# Designing a nanobody against Protein S100 from Acipenser

Target, Protein S100: MSQLEGAMATIVSVFYKYAGKEGNQQTLSNVELKDLIKNELSKYLGNPKDQGSVDAIMKKLDDNKDGQVDFNEYLVLIGAITMLSNAMKDQKKK

Starting nanobody, numbered sequentially: QVQLAESGGGLVQAGGSLRLSCAASGRTSDLDAMGWFRQAPGKERDFVAGIYIGGGNTYYADSVKGRFTITRDNYKNTLYLQMDSLKPEDTAVYYCKGVGLSLREARVDTVWGQGTLVTVSS

Modelled complex:
């Protein structure tokens, strides 16, 4: 297993760690997304004590407006954070 | 729209200190990270220090670790760079950079200030 394949498996595993902790749920609720951000992405996004900040992220990710973030929407968030990290280290490239 | 304005540059003797400021105005809530970069004459623009606004995590280029400190005042939307133990090789135009995420577009948006000159004489 390559380092990249291992990283991809971890991305998947983290989603399901927070989504439907009590069984077979396939999406993140507002509370579950807040917990994921607090525990896994706090370096970039902080500890979301302000409900407005979590609600704003949730609104931008939740295309079907059901108050849930599916795996595809979670990947958009992961990609965006990765791009933020890269932009802060690559001032000479576009 | 976000605008960045640097200040605090000037002439200082080696071993001295300066504090740079970068005032952010406009839609400052759109920013997710800020940083300082510098460009010496005839050189490319190089990273100096950065901060992620949400988490407050800071990080530095190896050449400035222990001498420079990046901080941000959330109430004033102002980024600072405290530069201590300055050396002639720190002479450069210092630029403030802001970066924001546009989640649905999977895009980052970059804004730069106009720069402030720091000259360190021996």
């Amino acid at each position: 297993m390559s380092q990249l394949e291992g990283a991809m498996a971890t991305i998947v595993s983290v989603f399901y760690k927070y989504a439907g902790k009590e069984g077979n749920q396939q999406t993140l609720s507002n509370v579950e997304l807040k917990d994921l951000i607090k525990n896994e992405l706090s370096k970039y996004l902080g500890n979301p004590k302000d409900q407005g900040s979590v609600d704003a992220i949730m609104k931008k990710l939740d295309d079907n407006k059901d108050g849930q973030v599916d795996f595809n929407e979670y990947l958009v968030l992961i990609g965006a954070i990765t791009m933020l990290s890269n932009a802060m280290k690559d001032q000479k490239k576009k | 729209q976000v605008q960045l304005a640097e200040s605090g540059g000037g002439l200082v003797q080696a071993g001295g200190s300066l504090r740079l400021s970068c005032a952010a105005s406009g839609r400052t809530s759109d920013l997710d990270a800020m940083g300082w970069f510098r460009q010496a004459p005839g050189k490319e623009r190089d990273f100096v220090a950065g901060i992620y606004i949400g988490g407050g995590n800071t990080y530095y280029a190896d050449s400035v670790k222990g001498r420079f400190t990046i901080t941000r005042d959330n109430y004033k939307n102002t980024l600072y760079l405290q530069m201590d133990s300055l050396k002639p090789e720190d002479t450069a135009v210092y630029y403030c950079k802001g970066v924001g995420l546009s989640l649905r577009e999977a895009r980052v948006d970059t804004v730069w200030g106009q720069g402030t000159l720091v000259t360190v004489s021996s």

Nothing here is measured in a lab: every structure and every effect on binding is a computed prediction.

## Step 1: N57F

In terms of predicted binding, N57F makes the nanobody inferior to the starting design. In the binder's CDR2, N57 rests against target K43. With phenylalanine there, the complex cannot be modelled reliably, so no new contacts are available to explain the loss.

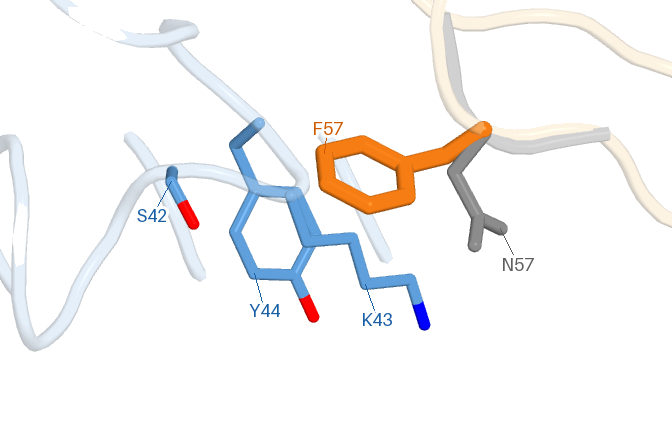
N57F overlaid on the earlier pose near target S42, K43 and Y44, with the old side chain gray, the new one orange and target residues blue. Throughout, dashed lines are the polar contacts of just the one model drawn; the discussion ignores those that don't recur across predictions.

## Step 2: G55S

Carrying G55S, the nanobody is probably a stronger binder than the starting design. The CDR2 glycine only skims target residues S42 to G46, whereas serine hydrogen-bonds to the backbone of target K43. Binder A33 also gains contact with target L84. A small polar side chain plausibly anchors the loop without crowding it. This becomes the working design.

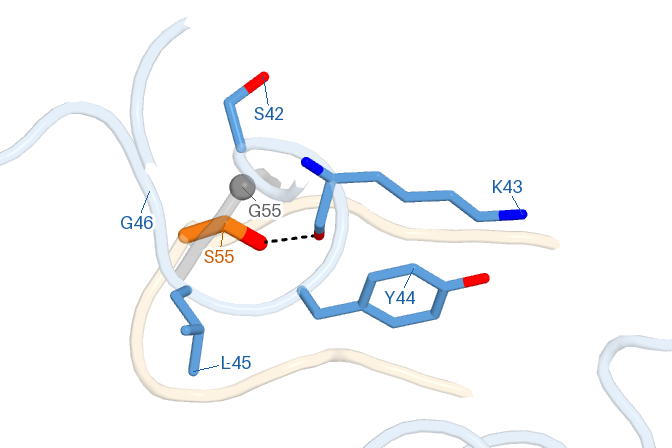
G55S beside target residues S42 to G46.

## Step 3: Y59V

With Y59V, predicted affinity slips. Binder Y59, in CDR2, hydrogen-bonds to the backbone of target M88 and lies against D90. Valine touches M88 but is short and has no hydroxyl to offer. Binder Y52 also loses its hydrogen bond to target D90, suggesting that the two tyrosines work together. We keep Y59.

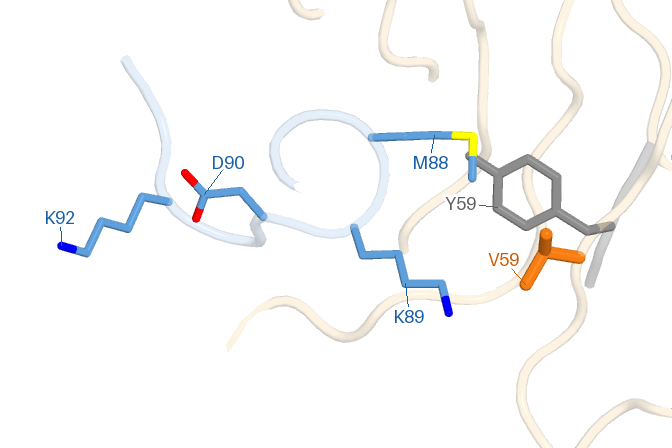
Y59V near target M88, K89, D90 and K92.

## Step 4: S55W

S55W presumably leaves the nanobody inferior to the working design at binding. Tryptophan trades the serine's hydrogen bond for contacts with target L45, S53 and I57, and the binder moves. Binder D32 gains a salt bridge to target K60, but framework residues F37 and F47 leave target K89. The bulky ring likely cannot fit the original pose, and S55 stays.

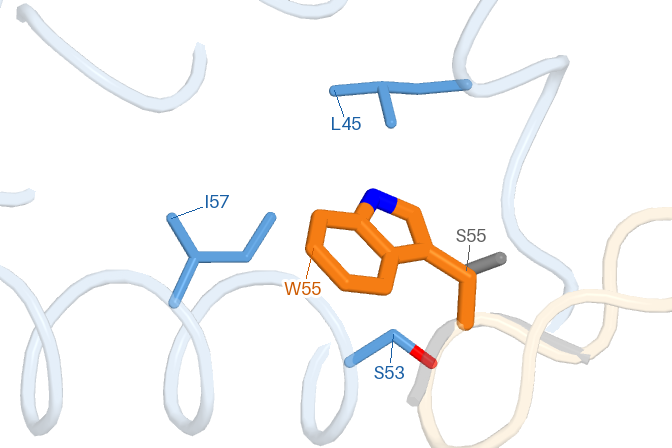
S55W near target L45, S53 and I57, with the old binder overlaid on the new pose.

## Step 5: M34L

Carrying M34L, the nanobody probably binds about as well as the working design. Either side chain at this CDR1 position only grazes target M88, so a swap between similar hydrophobic residues changes little. Binder R104 loses its hydrogen bonds to the backbone of target K59 and K60 at no evident cost. The swap is not retained.

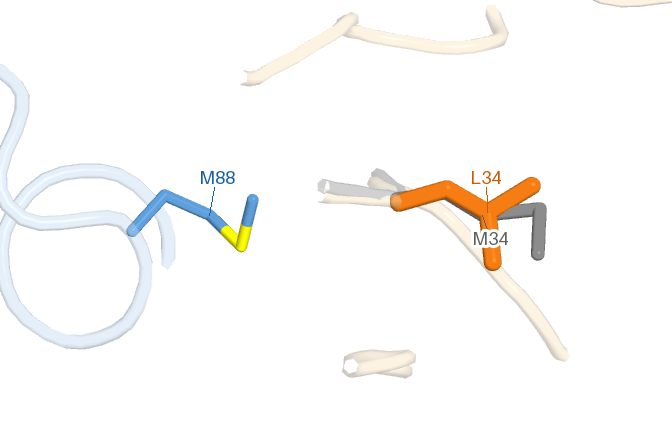
M34L beside target M88.

## Step 6: S29D + A33V

Where S29D + A33V is made in CDR1, computed affinity drops. Position 29 has no lasting target contact before or after, and valine at 33 touches target L84 and M88 just as alanine does. Binder R104 lets go of target K59 and K60, but similar losses were harmless in step 5. The contacts neither explain the drop nor single out a swap, and both are discarded.

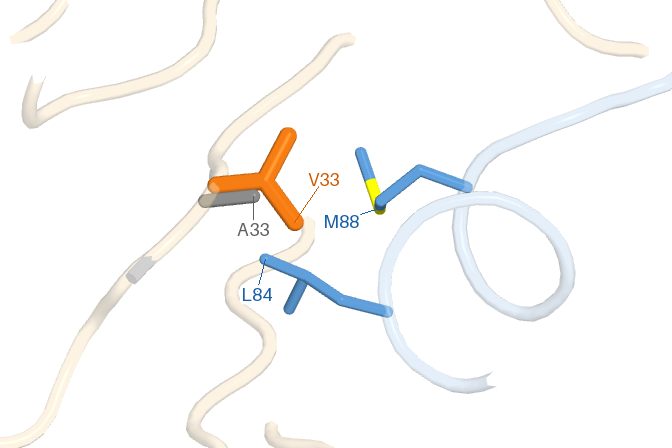
A33V against target L84 and M88.

## Step 7: Y59R

For predicted binding, Y59R falls below the working design. Arginine is long and can donate hydrogen bonds, yet it only brushes target S85 and M88. The bond to the M88 backbone disappears, as does binder Y52's bond to target D90. A flexible, charged chain seems a poor stand-in for the tyrosine ring, which we keep.

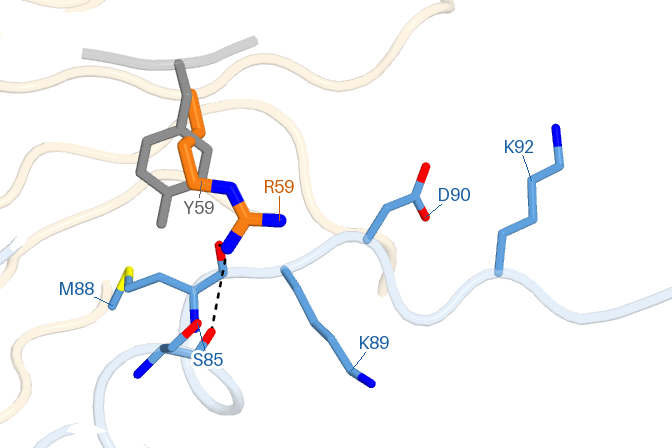
Y59R near target S85, M88, K89, D90 and K92.

## Step 8: N57E

With N57E, the nanobody is probably no different a binder from the working design. The asparagine now makes only glancing contact with target K43, and glutamate sits more closely against it. Although the charges are opposite, no salt bridge appears, and binder R104 loses some contact with target K59 and K60. N57 stays.

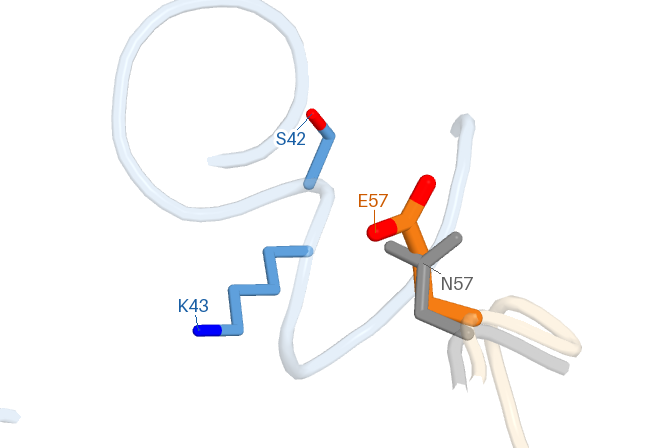
N57E beside target S42 and K43.

## Step 9: R104L + V108A

Where R104L + V108A is made in CDR3, predicted affinity is preserved. Binder R104 hydrogen-bonds to the backbone of target K59 and K60 and forms a salt bridge with D63, while leucine hardly reaches K60. Alanine at 108 still touches target M83. The arginine's polar contacts appear dispensable, perhaps because water competes for the same partners. The working design is unchanged.

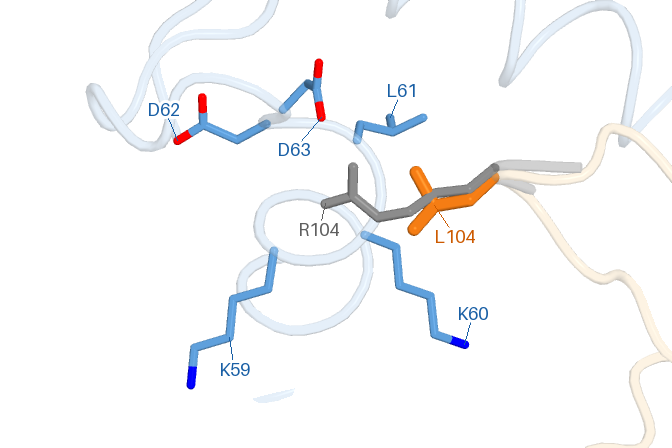
R104L beside target residues K59 to D63.

## Step 10: G54L + N57F

In terms of binding, G54L + N57F presumably makes the nanobody superior to the working design. In CDR2, leucine settles against target L45, which glycine only skimmed, and phenylalanine lies against target K43. Both may bury nonpolar surface, since lysine has a long hydrocarbon stem.

N57F alone was unfavorable in step 1, before S55 and L54 were present, so its effect may depend on its neighbors. We cannot divide the credit, and both swaps enter the working design.

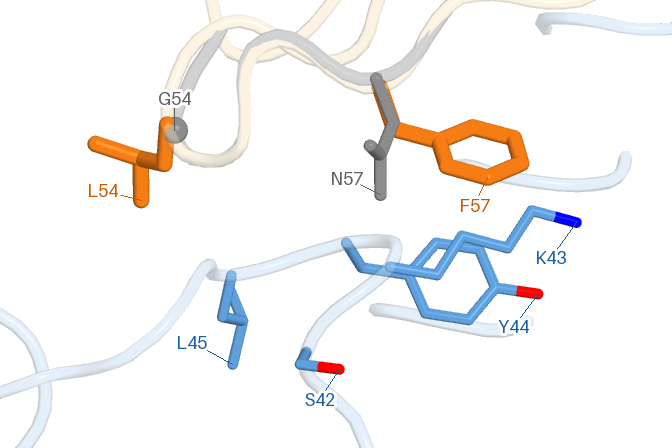
G54L + N57F along target S42, K43, Y44 and L45.

## Step 11: L54I + S55N

Carrying L54I + S55N, the nanobody is probably a far weaker binder than the working design. Isoleucine at 54 meets target A56 and I57 instead of L45, and asparagine at 55 bonds to the backbone of target L45 instead of K43. The binder shifts, pulling its A33 and V99 off target L84. As in step 4, replacing S55 accompanies a displaced pose, though either swap could be responsible here. Neither is kept.

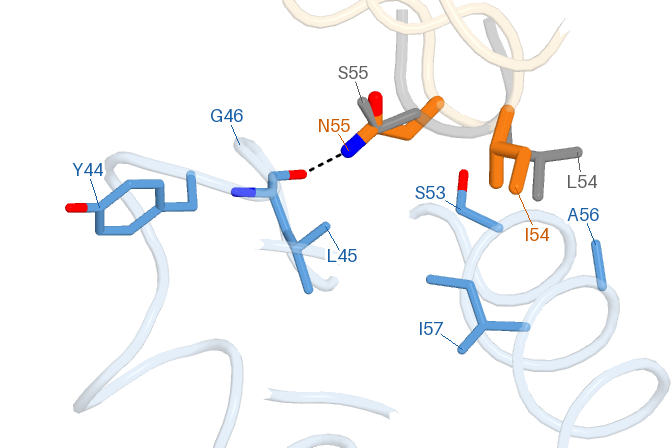
L54I + S55N near target Y44, L45, G46, S53, A56 and I57, with the old binder overlaid on the new pose.

## Step 12: Y59D

Y59D lowers the expected affinity. Aspartate forms a salt bridge with target K89 but gives up the hydrogen bond to the M88 backbone. Binder V99 and L101 lose contact with target M88 and L84, respectively, and binder R45 approaches the like-charged target K93. The new ion pair apparently cannot repay these costs, so Y59 remains.

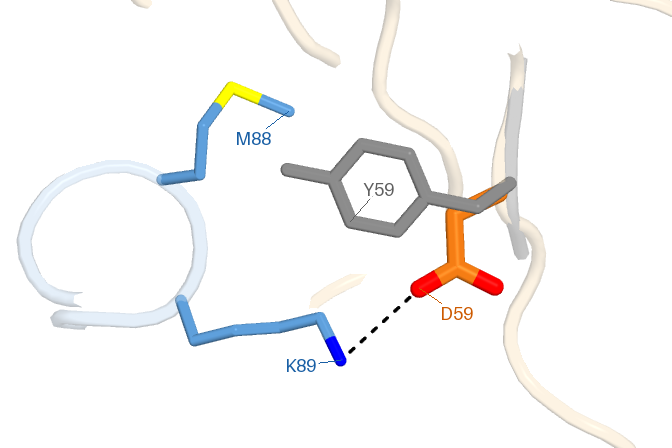
Y59D beside target M88 and K89.

## Step 13: Y59Q + K97I

In predicted binding, Y59Q + K97I is far inferior to the working design. Binder Y59 and K97, the latter in CDR3, hydrogen-bond to the backbone of target M88 and A87, respectively. Their replacements make only faint contact, and binder D46 comes near the like-charged target D90. Losing both anchors at this helix end plausibly explains the large drop, although K97I is not tested alone. Both swaps are dropped.

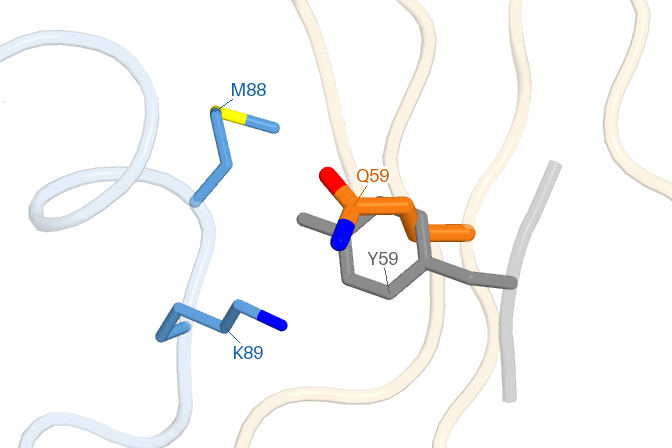
Y59Q near target M88 and K89.

## Step 14: Y52R + V108G

With Y52R + V108G, the nanobody probably binds far more weakly than the working design. Binder Y52, in CDR2, spans target K43, Y44 and L84, while V108 touches target M83. The variant yields no trustworthy pose. Putting a charge in place of the bridging ring could be costly, as could stripping the side chain from 108, but we cannot separate the two. Neither goes forward.

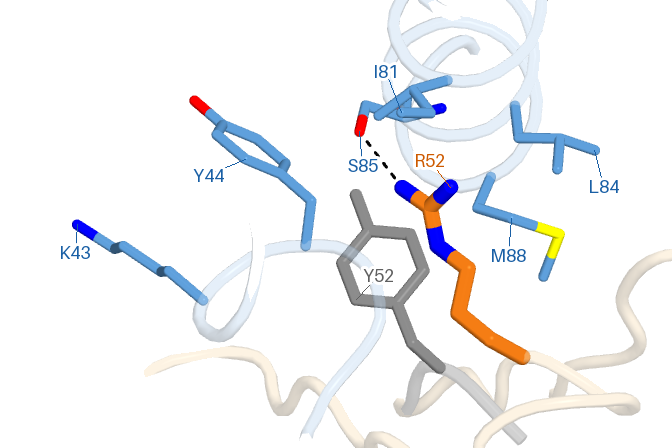
Y52R near target K43, Y44, I81, L84, S85 and M88.

## Step 15: L103F

Where L103F is made, modelled affinity holds steady. In CDR3, leucine contacts target K60 and A80, and phenylalanine adds L61 and L77. This largely nonpolar site seems to accommodate the ring without rewarding it, so touching more residues need not mean a better design. We keep L103.

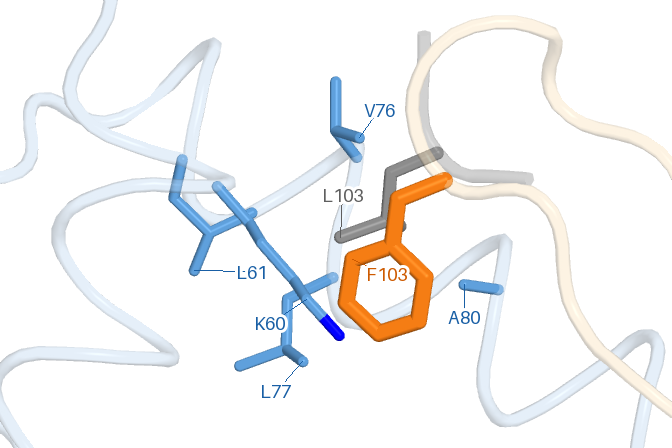
L103F among target K60, L61, V76, L77 and A80.

## Step 16: L101M

L101M presumably makes the nanobody superior to the working design at binding. In CDR3, leucine rests on target A80 and L84, and methionine keeps both while reaching I81. Binder V108 gains contact with target L84, although L103 leaves A80. The longer, unbranched side chain likely follows this hydrophobic helix face more closely, and the swap is kept.

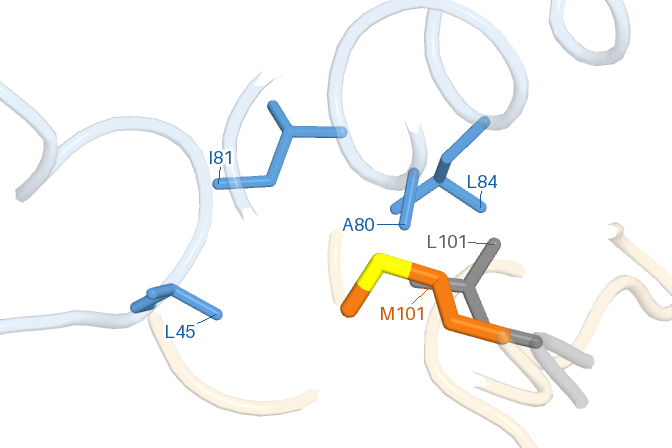
L101M near target L45, A80, I81 and L84.

## What this target wants from a binder

The best design overall carries G54L + G55S + N57F + L101M and is predicted to bind far better than the starting nanobody.

Final sequence: QVQLAESGGGLVQAGGSLRLSCAASGRTSDLDAMGWFRQAPGKERDFVAGIYILSGFTYYADSVKGRFTITRDNYKNTLYLQMDSLKPEDTAVYYCKGVGMSLREARVDTVWGQGTLVTVSS

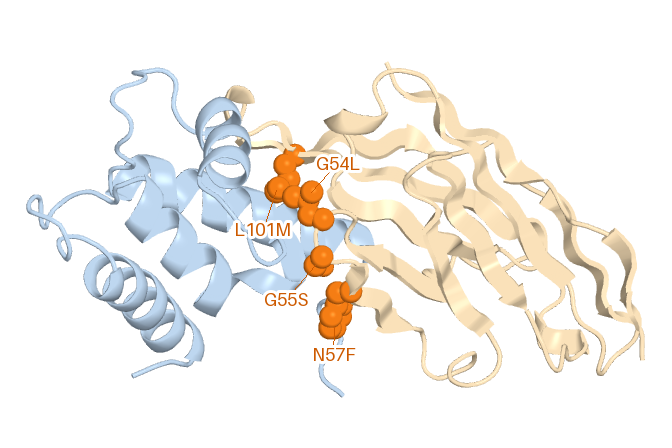
The final complex, with the target pale blue, the binder pale orange and side chains that differ from the start as orange spheres.

The predictions favor nonpolar cover for the target helix face formed by A80, I81, M83, L84, A87 and M88. Binder A33, V99, M101 and V108 supply it, with methionine preferred to leucine at 101. Nearby, leucine or phenylalanine at 103 suits target K60, L61 and L77.

Along target K43 to L45, they favor a small hydrogen-bonding serine at binder position 55, flanked by the hydrophobic pair L54 and F57. The ring of binder Y52 links this patch to target L84 and D90.

At the helix end, they favor keeping binder Y59 and K97 bonded to the target backbone, with framework F37 and F47 against target K89. Every replacement tried for Y59 lowers predicted binding.

The modelled results argue against larger residues at 55 and against combined swaps that remove Y52 or K97. They also give little reason to chase charge pairs: the salt bridge from R104 appears expendable, and new ones do not make up for a displaced pose or a lost backbone anchor.